# Self-Study: Binding an Ycf48/Hcf136-like Domain

The target is a photosynthesis system II assembly factor Ycf48/Hcf136-like domain-containing protein from Anaerolineae, and the binder is a nanobody.

Target sequence: MLSLAISPHFAGDGILLAGTEANGLFRSDDRGRTWTRLGQEVIAGAVNSILLSPQFPTSADVLAMTGDELFVSRDGGQTWSQWATELNLAEGLAAVAAPQGLAPGAPLLVGLLDGRVLYS

Starting binder sequence: QVQLQESGGGSVQPGGSLTLSCAASGYTSSILLMGWFRQAPGKENEGVAAIMASNGYTTYADSVKGRFTISRDNAKDTVYLRMNSLKPEDTAIYYCASYGADEETGVPVVYWGQGTQVTVSS

The predicted pose of the binder on its target:
Amino acid sequence: MLSLAISPHFAGDGILLAGTEANGLFRSDDRGRTWTRLGQEVIAGAVNSILLSPQFPTSADVLAMTGDELFVSRDGGQTWSQWATELNLAEGLAAVAAPQGLAPGAPLLVGLLDGRVLYS
Amino acid sequence: QVQLQESGGGSVQPGGSLTLSCAASGYTSSILLMGWFRQAPGKENEGVAAIMASNGYTTYADSVKGRFTISRDNAKDTVYLRMNSLKPEDTAIYYCASYGADEETGVPVVYWGQGTQVTVSS
Repeated sequence: MLSLAISPHFAGDGILLAGTEANGLFRSDDRGRTWTRLGQEVIAGAVNSILLSPQFPTSADVLAMTGDELFVSRDGGQTWSQWATELNLAEGLAAVAAPQGLAPGAPLLVGLLDGRVLYS
Repeated sequence: QVQLQESGGGSVQPGGSLTLSCAASGYTSSILLMGWFRQAPGKENEGVAAIMASNGYTTYADSVKGRFTISRDNAKDTVYLRMNSLKPEDTAIYYCASYGADEETGVPVVYWGQGTQVTVSS
């Protein structure tokens, strides 16, 4: 099962990101004609949710949710770091929302598999 | 793995309306996004509209906002493009696309329809 995120300007820029069950994260800049794997040194396995900045691609922030980690890129998926490391995510992640976008310091709502909702 | 069948193209005068349909068959449970693209003579393929299967989120090219509406019939795995207030610059071959997972490998894949001609002229 894939997760999929499209650029807010997808009709014009053709940018999509896809999270896979076992092979990490991919990006296409050509409406899905070709795909490049992203973050393979740090993001392995499942990517179950992807959020793009509301200003993407002008703001190149991307959030990727794995089974138990949150990763952020500030360069459109070329490099990645962990986000929300202060939260205990060991129960596993069900959902993530970024109601104010993905800028540094922006709050995240994080749903765990056990039903709890954490705030970052 | 996914087959797409477009219909509804044709000729209309400026200001007219058409509705395009795209029916998906095959491994349709994998479809996450469906969209419409178009290619006019002498121009590159461009996006027109797309709809996410999971939540119904839609996006439109600026040139068609307010005139075109994309919608999806979940029960039939069919998307529609209702085109109102058509202009000569909307003349193009319109292609349906579906985005999902390859059935065997699980990696991202796009499938395209054969295209349907829309012609807007006096």

Both chains are numbered sequentially as shown, not by an antibody scheme. All structures and outcomes below are computed predictions; none was measured in an assay.

## A53R

The first candidate changes one residue of the starting design. Ala53 lies in CDR2 and has no steady contact with the target. The replacement is a long, positively charged arginine. True or false: A53R makes the nanobody a weaker predicted binder of the target.

Result: True, it is predicted to become weaker. Arg53 finds no steady target contact either, while the surroundings shift. The binder's Leu32 gains packing on target Met1, and Thr105 (through its backbone) and Val107 gain contacts with target Asn23. However, Gly47 loses its backbone-to-backbone hydrogen bond with target Ala11, and Tyr99 loses its packing on target Phe10. Those losses may outweigh the gains. The starting design remains the best design so far.

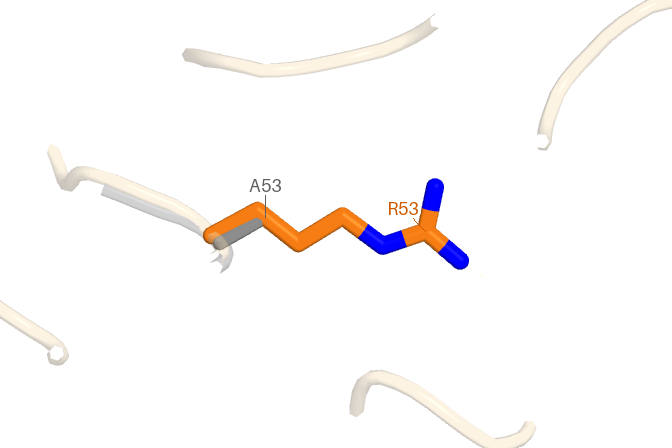
Close-up of A53R, with the old side chain in gray and the new one in orange; target residues are blue in these close-ups, but none is close enough to be drawn here. Each close-up shows one of several predicted models, with close polar atoms joined by dashes; the discussion ignores those that don't recur across predictions.

## Y99K/V110A

Two CDR3 residues change in the starting design. Tyr99 packs on target Phe10, Leu16 and Arg31, and its side chain hydrogen-bonds to the backbone of Arg31. Val110 packs on target Gly32. What is the effect of Y99K/V110A on predicted binding?

Result: Negative, and by a large margin in the prediction. The model offers no dependable placement for this candidate, so no new contacts can be read. Lysine lacks an aromatic ring and brings positive charge near target Arg31, a plausible handicap. The pair was tried together, so the blame cannot be divided. The starting design stays in place.

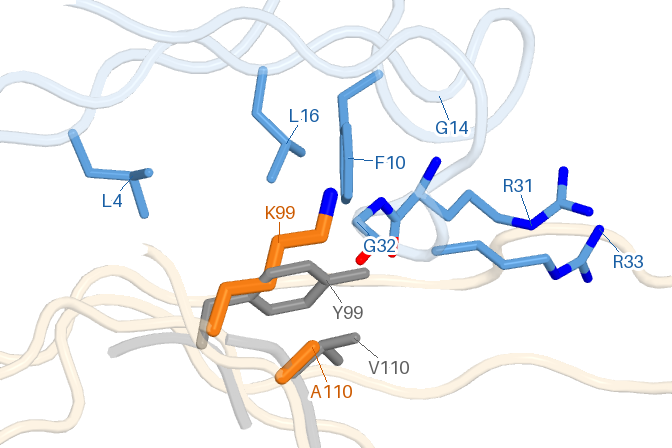
Close-up of Y99K/V110A laid onto the earlier design's pose, with target Leu4, Phe10, Gly14, Leu16, Arg31, Gly32 and Arg33.

## Y99M/V107Y

Again from the starting design, Tyr99 is replaced, this time by flexible, nonpolar methionine. Val107, also in CDR3, makes only slight contact with target Leu2 and Asn23, and becomes a larger, aromatic tyrosine. What is the expected affinity change for the Y99M/V107Y variant?

Result: A large decrease is predicted. The modelled complex is too uncertain to show where either new side chain would sit. Methionine can pack, but it has neither tyrosine's ring nor its hydroxyl, which may matter beside Phe10 and Arg31 of the target. The part played by Tyr107 remains unknown. Nothing is carried forward.

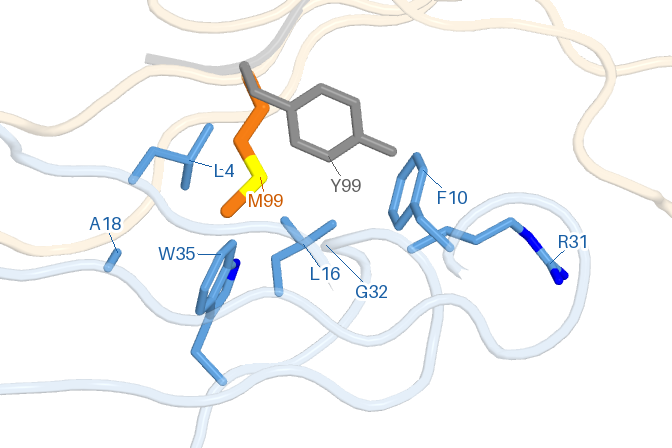
Close-up of Y99M laid onto the earlier design's pose, with target Leu4, Phe10, Leu16, Ala18, Arg31, Gly32 and Trp35.

## P108Q/V110T

Pro108, in CDR3 of the starting design, packs on target Leu2, Ala18, Phe26 and Trp35. Val110 packs on target Gly32. Both replacements are more polar: glutamine and threonine. Where does the P108Q/V110T candidate land relative to the best design so far?

Result: Far below it, according to the prediction. No trustworthy arrangement emerges for the new contacts. A polar glutamine is probably a poor match for the largely nonpolar surface that Pro108 covers, although Thr110 could share responsibility. The starting design is kept once more.

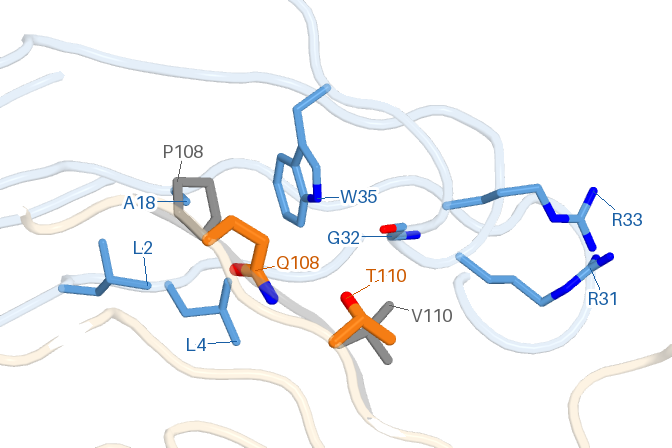
Close-up of P108Q/V110T laid onto the earlier design's pose, with target Leu2, Leu4, Ala18, Arg31, Gly32, Arg33 and Trp35.

## L32V/Y99W

Leu32, in CDR1 of the starting design, packs on target Leu2, Ser3 and Leu4; valine is slightly smaller. Tyr99, with the contacts already described, becomes tryptophan, a larger aromatic residue. How does L32V/Y99W compare with the best design so far in expected affinity for the target?

Result: It outperforms the reference in the prediction. Val32 packs on target Met1, Leu2 and Leu4, exchanging Ser3 for Met1. Trp99 keeps every listed contact of Tyr99, including the side-chain hydrogen bond to the backbone of Arg31. Tryptophan's broader ring may strengthen the packing, but the pair does not show which replacement helps. Both are carried forward.

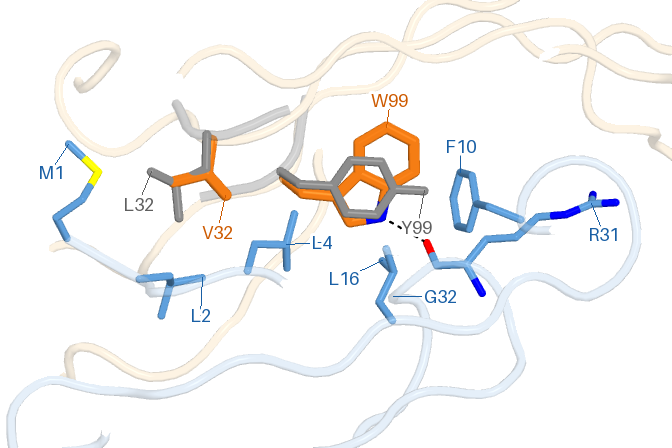
Close-up of L32V/Y99W, with target Met1, Leu2, Leu4, Phe10, Leu16, Arg31 and Gly32.

## W99F/A101F

With Val32 and Trp99 in place, Trp99 is now replaced by phenylalanine, which is aromatic but cannot hydrogen-bond through its side chain. Ala101, in CDR3, packs on target Leu2 and becomes a much bulkier phenylalanine. True or false: W99F/A101F makes the nanobody a weaker predicted binder.

Result: True, it is predicted to become far weaker. The new contacts cannot be placed reliably. Loss of the hydrogen bond to target Arg31 is one possible reason, but the added bulk at 101 is not tested separately. Trp99 and Ala101 stay.

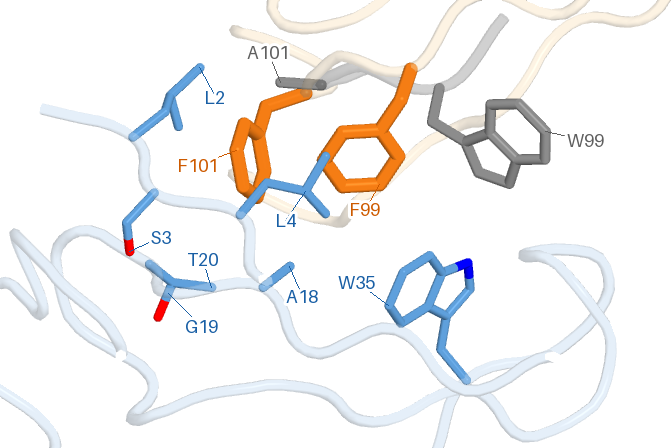
Close-up of W99F/A101F, with target Leu2, Ser3, Leu4, Ala18, Gly19, Thr20 and Trp35.

## S29V

Ser29, in CDR1, only grazes target Met1. Valine is similar in size but replaces the polar hydroxyl with a nonpolar side chain. What is the effect of S29V on predicted binding?

Result: Negative, with a large predicted drop. The model does not settle on a reliable complex. So slight an original contact does not explain so large a change, and the cause stays open. Ser29 is retained.

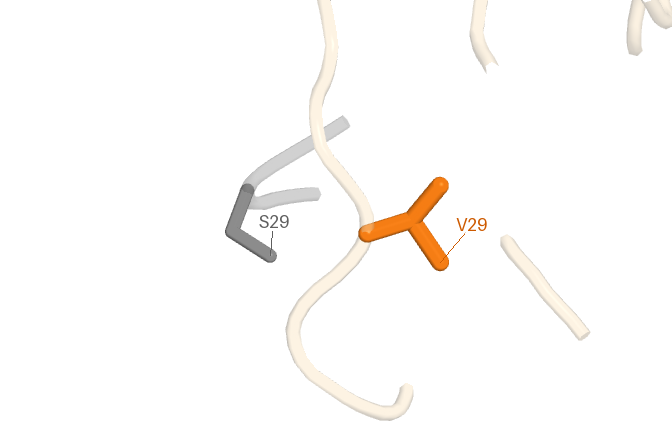
Close-up of S29V, with no target residue close enough to be drawn.

## L33F/P108F

Leu33, in CDR1, packs on target Leu4, Ile6 and Phe10. Pro108 in this version of the design packs on target Ala18, Phe26 and Trp35. Both become phenylalanine, nonpolar but larger. What is the expected affinity change for the L33F/P108F variant?

Result: A large decrease is predicted, again without a dependable pose. Added bulk may be hard to fit at one or both sites, but this candidate cannot say which. Leu33 and Pro108 remain in the best design so far.

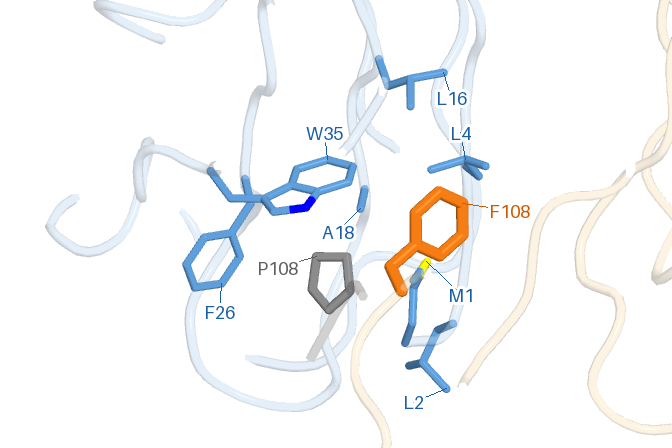
Close-up of P108F, with target Met1, Leu2, Leu4, Leu16, Ala18, Phe26 and Trp35.

## V107L/V110A

In the design carrying Val32 and Trp99, Val107 packs on target Asn23 and Val110 on target Gly32. Leucine gives position 107 a longer nonpolar side chain; alanine makes position 110 smaller. Where does V107L/V110A land relative to the best design so far?

Result: Above it, in the prediction. Leu107 keeps Asn23 and adds packing on target Phe26, while Ala110 still packs on Gly32. The extra nonpolar contact may help, though the two replacements are not separated. Both are carried forward.

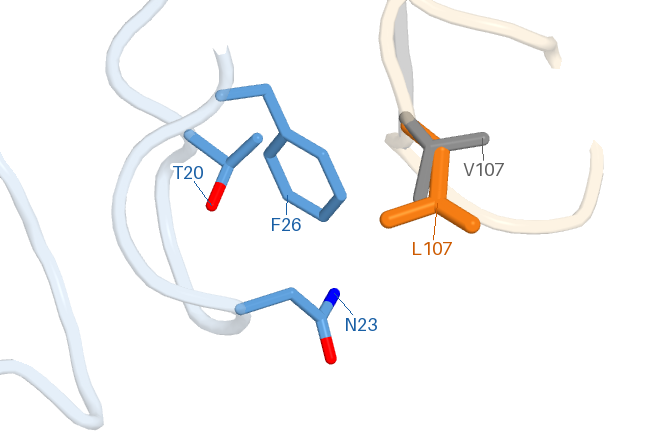
Close-up of V107L, with target Thr20, Asn23 and Phe26.

## L33A

From this updated design, Leu33 is changed alone. It packs on target Leu4, Ile6 and Phe10, and alanine removes most of its side chain. How does the L33A variant compare with the best design so far in predicted affinity?

Result: It is predicted to outperform the reference. Ala33 makes only slight contact with target Leu4 and Ile6, and the binder's Tyr57 loses its packing on Ile6. Trp112, meanwhile, gains packing on target Arg33. A smaller residue may ease crowding here, letting the rest of the interface fit better. Ala33 is carried forward.

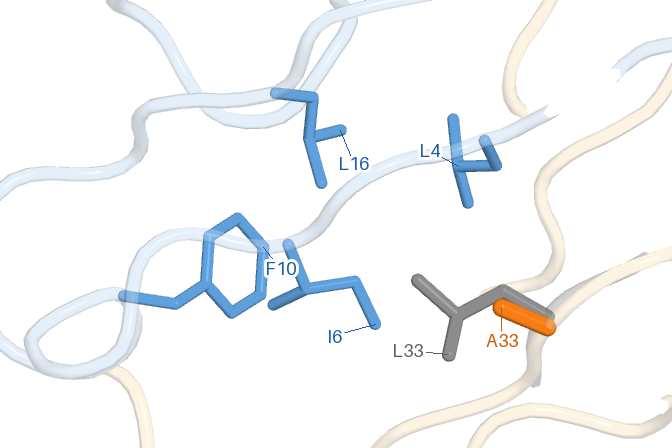
Close-up of L33A, with target Leu4, Ile6, Phe10 and Leu16.

## A33I/T59L

Ala33 now lightly touches target Leu4 and Ile6. Thr59, in CDR2, packs on target Phe10, and its side chain hydrogen-bonds to the backbone of Pro8. Isoleucine and leucine are both larger and nonpolar. True or false: A33I/T59L makes the nanobody a weaker predicted binder.

Result: True, it is predicted to become far weaker. Ile33 packs on target Leu4 and Ile6, Leu59 packs on Ile6, and Asn45 gains packing on Arg31. But the hydrogen bond to Pro8 disappears, as does packing by Ala50 on Phe10 and by Met52 on Leu4 and Ile6. The added contacts seem not to repay those losses. Ala33 and Thr59 stay.

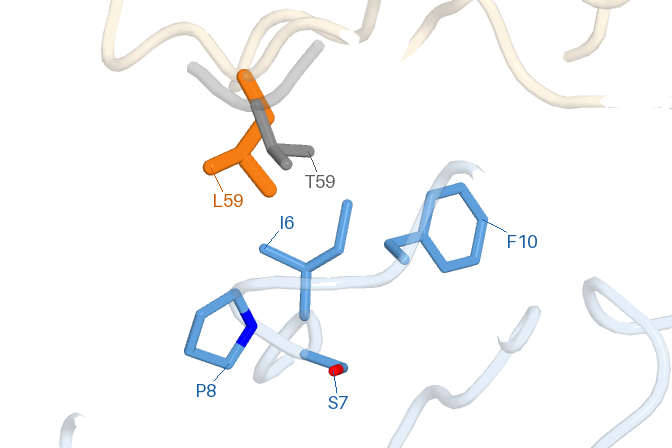
Close-up of T59L, with target Ile6, Ser7, Pro8 and Phe10.

## A33I

Here the same Ala33 replacement is made alone, with Thr59 untouched. Ala33 still starts from slight contact with target Leu4 and Ile6. What is the effect of A33I on predicted binding?

Result: Negative, and strongly so in the prediction. Ile33 packs on target Leu4 and Ile6, and Tyr57 regains Ile6. In exchange, Met52 loses Leu4, Thr59 loses Phe10 and Trp112 loses Arg33. The larger side chain probably disturbs its neighbours. Ala33 is kept.

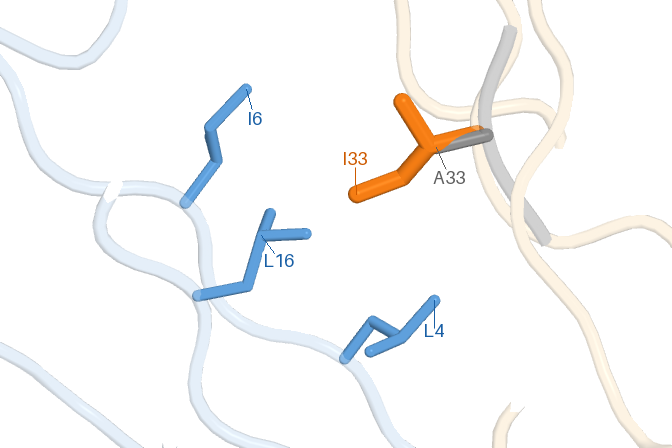
Close-up of A33I, with target Leu4, Ile6 and Leu16.

## A33W/T59R

The same two positions now receive large residues: tryptophan for Ala33, which lightly touches target Leu4 and Ile6, and charged arginine for Thr59, which contacts Pro8 and Phe10. What is the expected affinity change for the A33W/T59R variant?

Result: A large decrease is predicted. Trp33 packs on target Leu4 and Ile6 and hydrogen-bonds to the backbone of Leu4; Arg59 hydrogen-bonds to the backbone of Ile6 and packs on Pro8. Even so, Asn45 loses a hydrogen bond to Arg31, and Met52 loses Leu4 and Ile6. Bulk may again be displacing useful contacts. Neither replacement is kept.

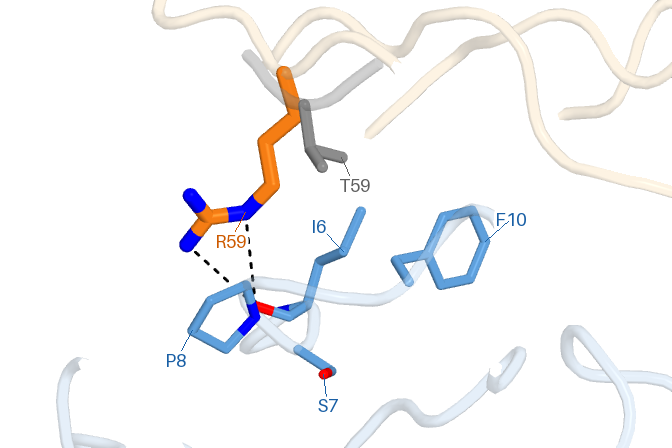
Close-up of T59R, with target Ile6, Ser7, Pro8 and Phe10.

## S29W/G100V

Ser29 grazes target Met1, and Gly100, in CDR3, grazes target Leu2. Tryptophan and valine add nonpolar bulk at both places. Where does S29W/G100V land relative to the best design so far?

Result: Far below it, by prediction. Neither new side chain holds a steady target contact. Leu107 gains packing on target Trp35, but Val32 and Ala101 lose Leu2, and Asn45 loses its backbone hydrogen bond to Arg31. The added bulk may disturb nearby loops; the pair leaves its source unresolved. Ser29 and Gly100 stay.

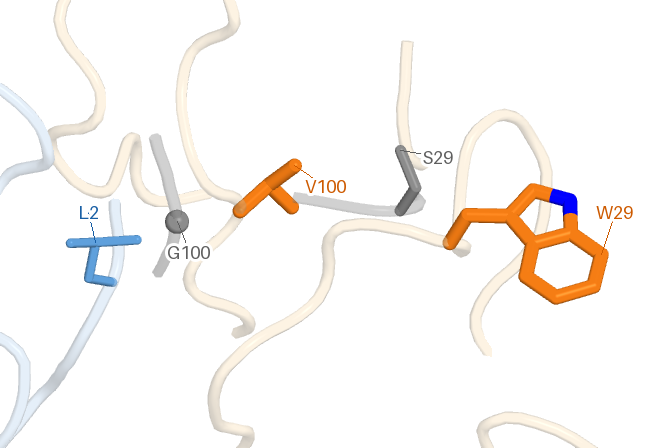
Close-up of S29W/G100V, with target Leu2.

## T59V/P108E

Thr59 hydrogen-bonds to the backbone of target Pro8 and packs on Phe10. Pro108 packs on target Leu2, Ala18, Phe26 and Trp35. Valine removes threonine's hydroxyl, while glutamate puts negative charge at 108. How does T59V/P108E compare with the best design so far in predicted affinity?

Result: It falls far short of the reference in the prediction, with no reliable pose. A charge facing that nonpolar patch is a likely problem, but the lost hydroxyl may contribute too. Thr59 and Pro108 remain.

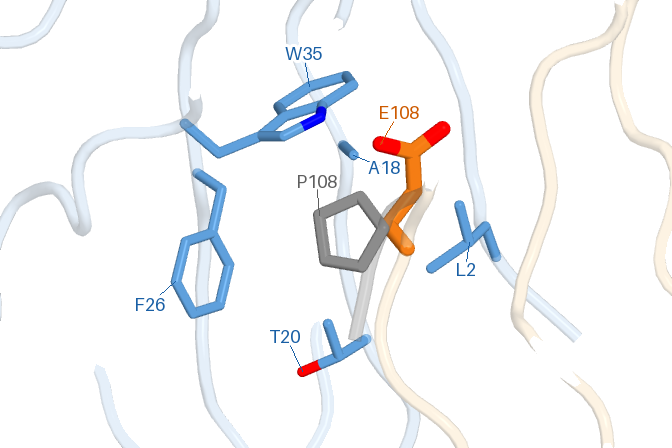
Close-up of P108E laid onto the earlier design's pose, with target Leu2, Ala18, Thr20, Phe26 and Trp35.

## The Final Design

The overall best is the L33A candidate, which combines L32V, L33A, Y99W, V107L and V110A. It is predicted to bind far better than the starting design.

Final binder sequence: QVQLQESGGGSVQPGGSLTLSCAASGYTSSIVAMGWFRQAPGKENEGVAAIMASNGYTTYADSVKGRFTISRDNAKDTVYLRMNSLKPEDTAIYYCASWGADEETGLPVAYWGQGTQVTVSS

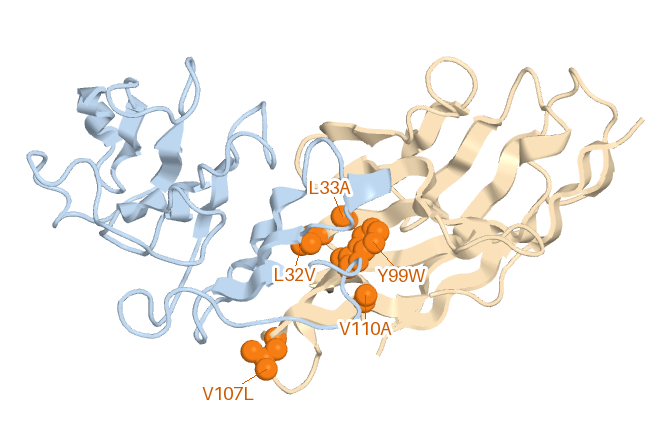
The whole final complex, with the target pale blue, the binder pale orange, and the side chains that differ from the start shown as orange spheres.

## What This Target Wants from a Binder

The predictions favor an aromatic residue at 99 that can also hydrogen-bond: tryptophan or tyrosine, beside target Phe10, Leu16 and Arg31. Lysine, methionine and phenylalanine all fare far worse there, though always alongside a second replacement.

At 33, they favor small alanine. Isoleucine is harmful even alone, and the candidates with phenylalanine or tryptophan also fail. More contact at this position is not better binding.

Pro108 suits the nonpolar patch of Leu2, Ala18, Phe26 and Trp35; candidates with glutamine, glutamate or phenylalanine there do poorly. Thr59 is best kept for its contacts with Pro8 and Phe10. Both lessons rest on paired replacements.

Val32, Leu107 and Ala110 belong to the favored design, but their separate contributions are unproven. Keep Ser29, even though its contacts do not explain its importance, and avoid arginine at 53. Finally, protect the backbone hydrogen bonds from Asn45 to Arg31 and from Gly47 to Ala11: they are part of the final predicted interface, and losing one accompanies some of the weaker candidates.